The binder covered a surface of UDP-glucose 4-epimerase, from the Microgenomates group, where the exposed edge of a β-strand ran beside a largely hydrophobic patch of sheet and helix. No experiments were involved: every structure and binding effect here was a computational prediction.

The target sequence: MKILITGGAGYIGAITAKELGKAGHTVTVFDHFVSHTPAKLGSTPYIKGDLLNPADLVSALQSVHPDIVMHFAAYIQMGESVQNPAKYFANNVEGSRNLFDAMVKTGCHKLVFASSAGVYGNPVHSPIPEDELKSPENPYGQTKLDTENMLKEYDTKYSLKSISIRFFNAAGAHSRLYSRARSLPCLHTRC

The starting minibinder, 65 residues long: MSEEEKIKKEAKELKEILKEILNSYKGKVEISFYSKNDDDPKELLEFLKFLKEFIPFILKVGERQ

Predicted structure:
């Protein structure tokens, strides 16, 4: 199959791209490459782009014509999401909407979504204060739940078929990969 | 057996295989999909085959630390 992976320059995305390529799939990575270079992708093809730029998404989908999109791109730091909810909703929800709209427009109707156990709001530790880990009690978890609900609408309205994969304990490692992309301006853009 | 009945049987068998795979990762991964397409067993079978193809890769990636 032809596969487009958003957030494929992160550790999770790059490993997934490599394993799928070994299995005989044609994989292309979509990433903005703010915190990562393409070097860890090896020979895997890539397209530089941003979820917040709808034209980037349409262009990538038209170029690749994927059978499936695997959507891993997100900001994933729960603590940061409390401090900057607008950043999280813009990237994780509106960025995802941009992707789904581009998929409908270009005729790609199958999506794998990297969701989180954070949609449940179940605390990782008990007894945890009621105000911290209830789903959806933080903006990060809310962005994942909102995106899952949006996908239900896109199935009904546009026949965009999807599978949501909710990660539990692996979310910590997954979180660190995506947090490197979020913004370290002194490391990548100002320093 | 009709072609539709064969597809529904294959989909049911594949669901049981996927449940077994997912149970081996208890508390690490959960799969959810929304489907109102109860009139297309061929589409369901295609999604289940796709899921079986990709779950092992996603789970391996999720285990890396």

The binder's strand paired backbone to backbone with the target's Ser164 and Arg166, while its second helix lay across the patch, from Lys110 to Ile12. Each step mutated the best binder so far, which we'll call the template.

## Step 1: F33M/L51N/F57E

F33M/L51N/F57E was predicted to underperform the template. The binder's strand residue Phe33 and helix residue Leu51 had rested on the target's Ile163, and Phe57 on Glu19, Leu20 and Ala23. The variant could not be placed reliably. Polar groups on a greasy face were a plausible cause, though no mutation could be singled out.

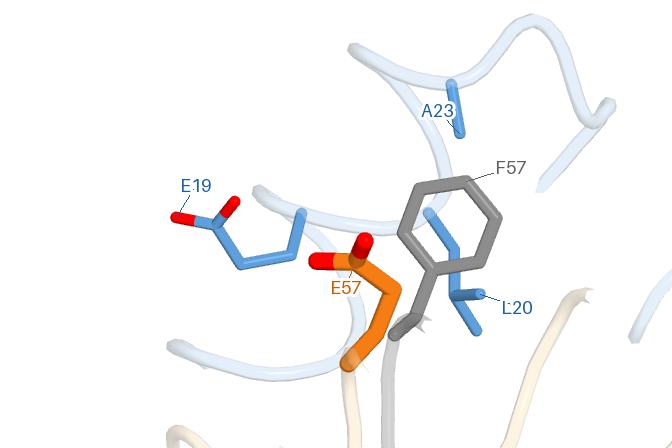
F57E beside the target's Glu19, Leu20 and Ala23, with the old side chain gray, the new one orange and target residues blue. These views use one predicted model apiece and draw its polar contacts as dashes; only those that persist from model to model count as bonds in the text.

## Step 2: E43D/L51F

With E43D/L51F in place, predicted binding rose sharply. In the second helix, Leu51 had reached only the target's Ile163, whereas phenylalanine spanned Val112, Ile163 and Ile165, probably filling the hydrophobic patch better. Glu43 had merely grazed the target's Lys110; aspartate formed a salt bridge with it. The pose also shifted, so credit could not be divided. Both mutations entered the template.

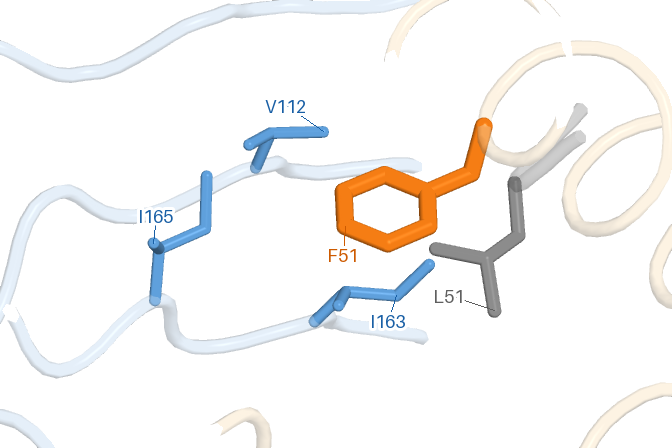
L51F with the target's Val112, Ile163 and Ile165.

## Step 3: S32I

In the presence of S32I, computed binding appeared essentially unaffected. This strand position kept its backbone hydrogen bond to the target's Ser164 and added packing on Arg166, while the binder's Tyr34 lost a hydrogen bond to Glu148. The backbone seemed to matter more than the side chain, and serine stayed.

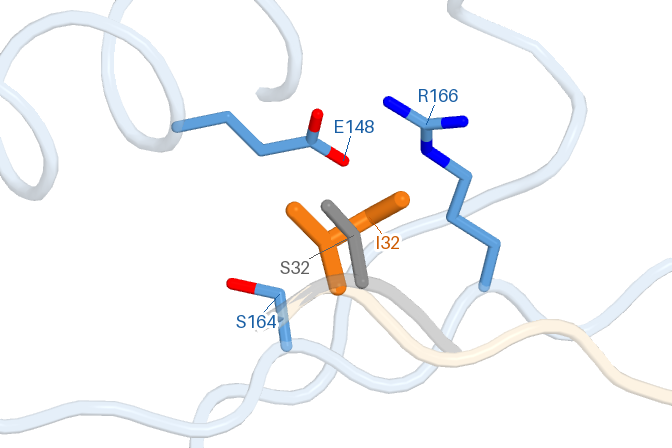
S32I with the target's Glu148, Ser164 and Arg166.

## Step 4: K26G/Y34N/F57I

The K26G/Y34N/F57I variant was predicted to bind more tightly than the template. Loop position 26 had no lasting target contact either way. On the strand, Asn34 gave up tyrosine's hydrogen bonds to the target's Glu148 and Arg166, but gained one to Ser162 and packed against Asp155. Helix residue Phe57 had by then touched only the target's Glu19; isoleucine also reached Thr16 and Leu20.

Nearby, the binder's Lys60 gained a salt bridge to Glu19, hinting at a better-seated helix. All three mutations were carried forward, their separate contributions unknown.

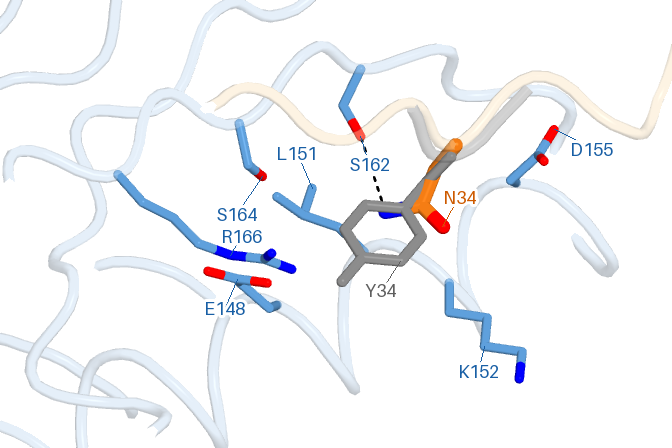
Y34N among the target's Glu148, Leu151, Lys152, Asp155, Ser162, Ser164 and Arg166.

## Step 5: S35H

As for S35H, the modelled binder held the target more loosely. This loop position kept its backbone hydrogen bond to the target's Asp155 and gained packing on Lys161. However, the binder's Asn37 lost its packing on Asp155, and Asp39 its hydrogen bond to Ser159. The larger ring may have disturbed the loop.

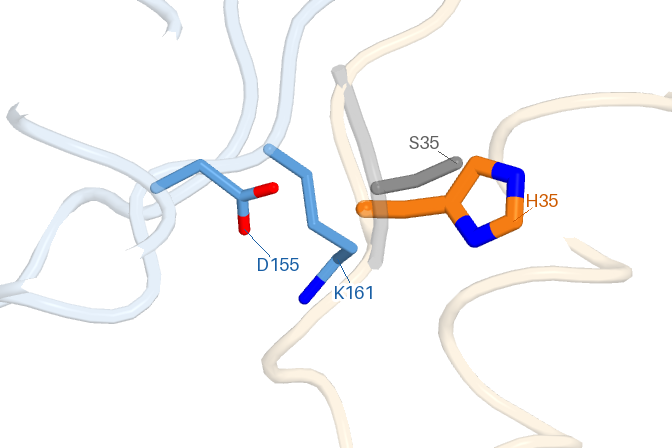
S35H with the target's Asp155 and Lys161.

## Step 6: V29G/Q65N

V29G/Q65N fell behind the template in predicted binding. Strand residue Val29 had packed on the target's Phe167, which glycine only brushed, and neighbouring Ile31 lost its hold on Ile163 and Ile165. At the binder's tail, Asn65 lacked glutamine's contact with the target's Asn169. Glycine, a poor strand former, was the likelier culprit, but was not tested alone.

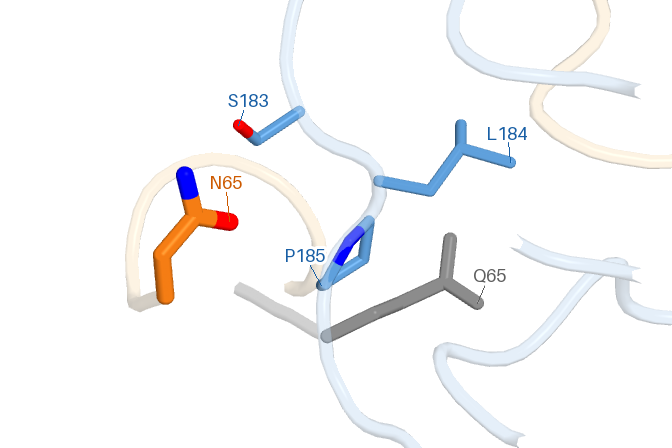
Q65N near the target's Ser183, Leu184 and Pro185, with the old binder laid onto the new pose.

## Step 7: G27I

With G27I, computed binding fell. Glycine, in the loop before the strand, had skimmed the target's Phe168; isoleucine only skimmed Ile165 and Tyr178. The pose moved, and the binder's Lys28 swapped its backbone partner from Phe168 to Arg166, while Val29 left Phe167. Glycine's flexibility probably let the strand settle into register.

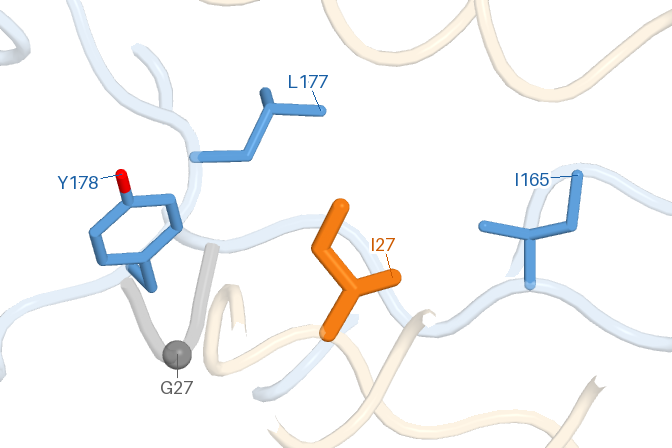
G27I near the target's Ile165, Leu177 and Tyr178, with the old binder laid onto the new pose.

## Step 8: K19R

K19R appeared to leave predicted binding unchanged. Lys19, in the first helix, had formed a salt bridge with the target's Glu130, whereas arginine found no regular partner. The binder's Gln65 also slipped off Asn169. Both contacts seemed dispensable, and the template kept lysine.

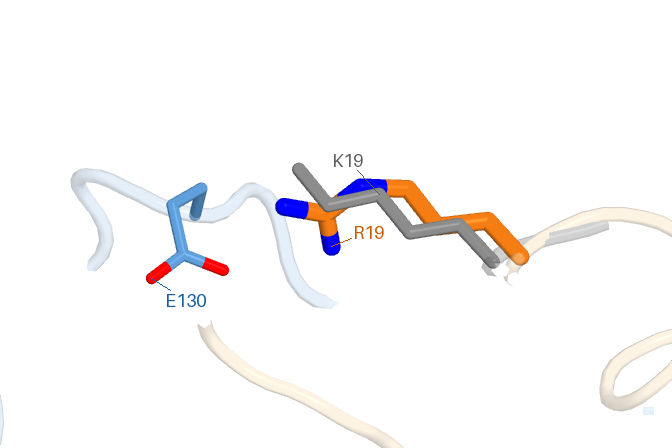
K19R with the target's Glu130.

## Step 9: I58W

The I58W variant was expected to bind less tightly than the template. Tryptophan packed on the target's Ile165, as isoleucine had in this helix position, while the binder's Asn37 lost touch with Ser159. The ring may have been too bulky, though the local contacts did not explain the loss.

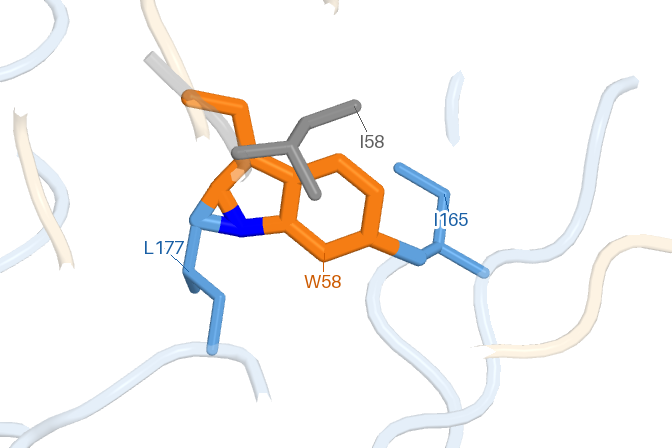
I58W with the target's Ile165 and Leu177.

## Step 10: K28E/I31M

For K28E/I31M, the prediction was much looser binding. Loop position 28 kept its backbone bond to the target's Phe168 and added a hydrogen bond to Asn169. Strand residue Ile31 had packed on both Ile163 and Ile165 of the target, but methionine retained only Ile163. Losing a branched, strand-favoring side chain could have been costly, as could the charge reversal.

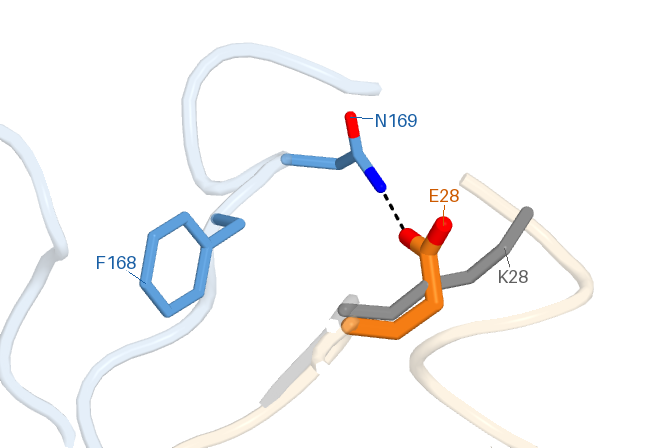
K28E with the target's Phe168 and Asn169.

## Step 11: E46D/F51Y/F54H

E46D/F51Y/F54H was predicted to underperform the template by a wide margin. All three sat in the second helix. Glu46 had scarcely met the target's Met1, but Phe51 had covered Val112, Ile163 and Ile165, and Phe54 had rested on Thr16 and Met70. No dependable pose emerged, perhaps because a hydroxyl and an imidazole are costly to bury without partners.

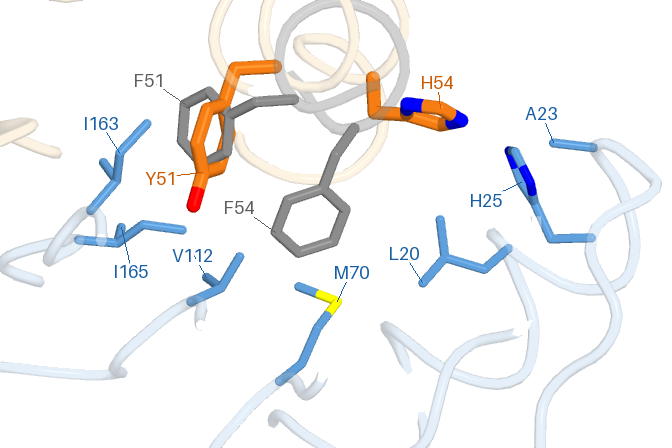
F54H and F51Y with the target's Leu20, Ala23, His25, Met70, Val112, Ile163 and Ile165.

## Step 12: E53L

With E53L in place, modelled binding dropped steeply. Glu53, in the second helix, had hydrogen-bonded to the target's His25. Leucine could not do that and found no stable contact instead. This lone mutation suggested that the rim of the hydrophobic patch needed a polar partner.

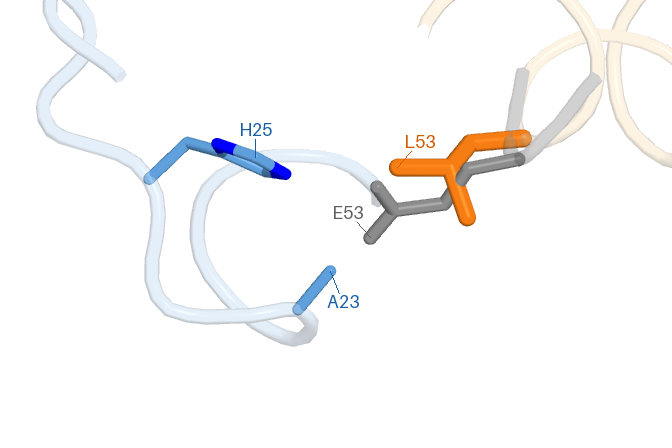
E53L with the target's Ala23 and His25.

## Step 13: E30S/F51V

In the presence of E30S/F51V, predicted binding appeared greatly diminished. On the strand, Ser30 still hydrogen-bonded to the target's Tyr120 and Arg166, but lost glutamate's salt bridge to Arg166 and its packing on Tyr120 and Phe168. In the helix, Val51 reached only the target's Ile163, leaving Val112 and Ile165. Either shortening could have contributed.

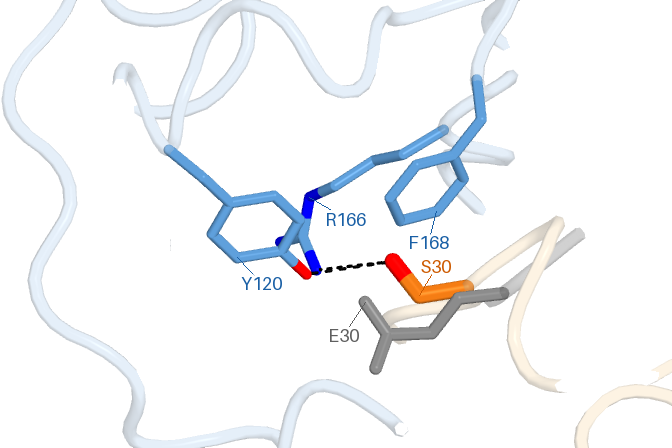
E30S with the target's Tyr120, Arg166 and Phe168.

## Step 14: S24R/E30D/N37Q

The S24R/E30D/N37Q variant was computed to bind less tightly than the template. Position 24, in the first helix, had no persistent contact before or after. Asp30 kept the salt bridge to the target's Arg166, but stopped packing on Tyr120 and sat close to the like-charged Glu130. In the loop, Gln37 lost asparagine's hydrogen bonds to the target's Asp155 and Ser159. Side-chain length may have mattered at both sites.

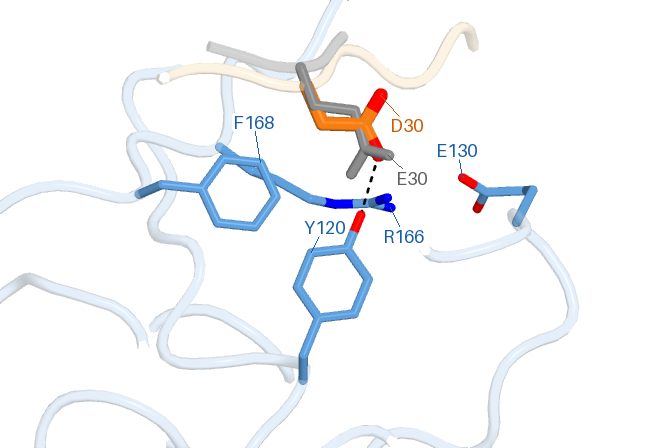
E30D with the target's Tyr120, Glu130, Arg166 and Phe168.

## Step 15: K19I/N34K/E53K

Turning to K19I/N34K/E53K, predicted binding was far looser. Ile19 lost the salt bridge to the target's Glu130, which had seemed expendable in step 8. Strand residue Lys34 gained one to the target's Glu148, but approached the positive Arg166 and lost asparagine's side-chain bond to Ser162. Lys53 lost the hydrogen bond to the target's His25, echoing step 12.

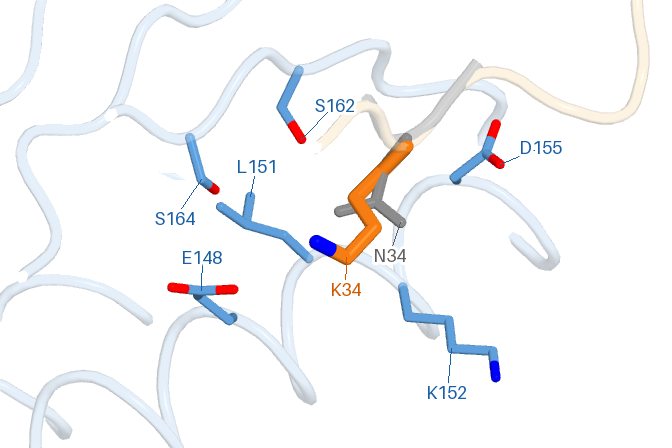
N34K among the target's Glu148, Leu151, Lys152, Asp155, Ser162 and Ser164.

## Step 16: G26W/V61M

G26W/V61M trailed the template in computed binding. Loop residue Gly26 had made no regular contact, and tryptophan only grazed the target's His174 and Tyr178. Late in the second helix, Val61 had nestled against the target's Ile12, Ile15 and Phe167, whereas methionine kept only Ile12. Compact valine probably fitted better, though the mutations were not separated.

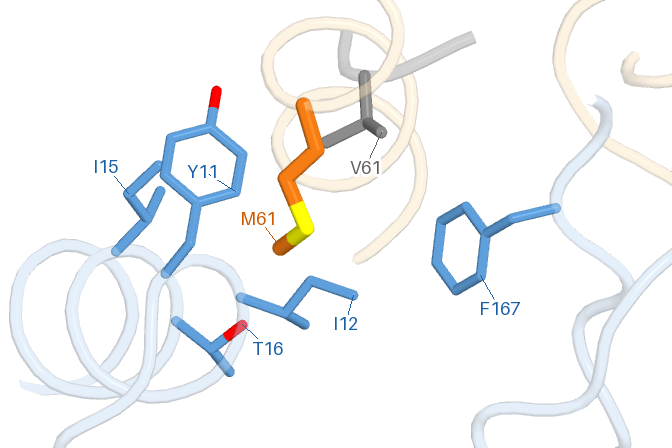
V61M with the target's Tyr11, Ile12, Ile15, Thr16 and Phe167.

## Step 17: I58L

With I58L in place, predicted binding rose. Leucine kept isoleucine's contact with the target's Ile165 and also reached Phe167, while the binder's Val29 gained packing on Ile165. Set against tryptophan in step 9, this suggested that shape mattered more than bulk here. The mutation was kept.

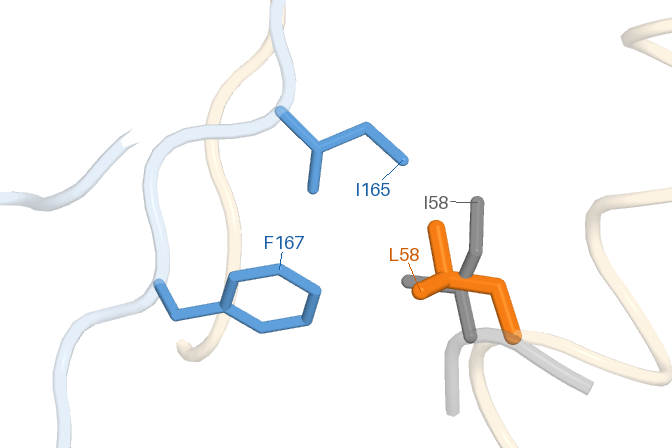
I58L with the target's Ile165 and Phe167.

## What the predictions favored

The best design overall carried K26G/Y34N/E43D/L51F/F57I/I58L and was predicted to bind far better than the starting binder, with a confidently modelled interface.

Its sequence: MSEEEKIKKEAKELKEILKEILNSYGGKVEISFNSKNDDDPKDLLEFLKFFKEFIPILLKVGERQ

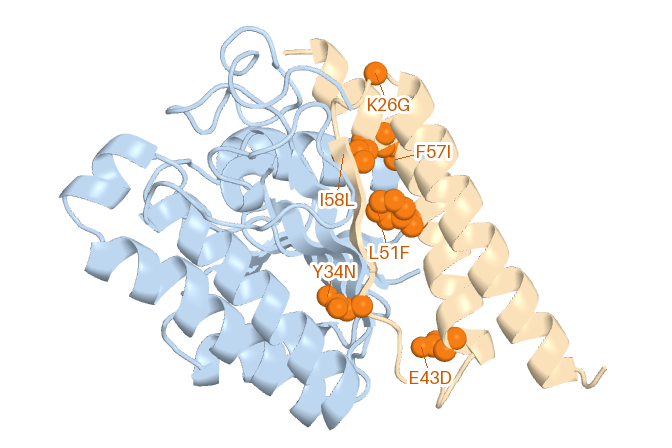
The final complex, with the target pale blue, the binder pale orange and side chains that differ from the start as orange spheres.

The predictions favored a binder strand paired along the target's Ser162 to Phe168, entered through flexible Gly27, with branched Val29 and Ile31 packing on Phe167, Ile163 and Ile165. Beside it they favored a hydrophobic helix face: phenylalanines at binder positions 47, 50, 51 and 54, followed by aliphatic Ile57, Leu58 and Val61.

Around that core, the preferred designs had polar side chains of suitable length and charge. The binder's Glu30 met the target's Tyr120 and Arg166, Asp43 met Lys110, and Glu53 met His25. Compact Asn34, Ser35 and Asn37 lay around the target's Asp155.

The changes to avoid, most clearly, were removing the partner of the target's His25 and adding bulk at binder positions 27, 35 or 58. Combined mutations also argued against polar groups on the hydrophobic face and smaller side chains at binder positions 29, 30 or 51.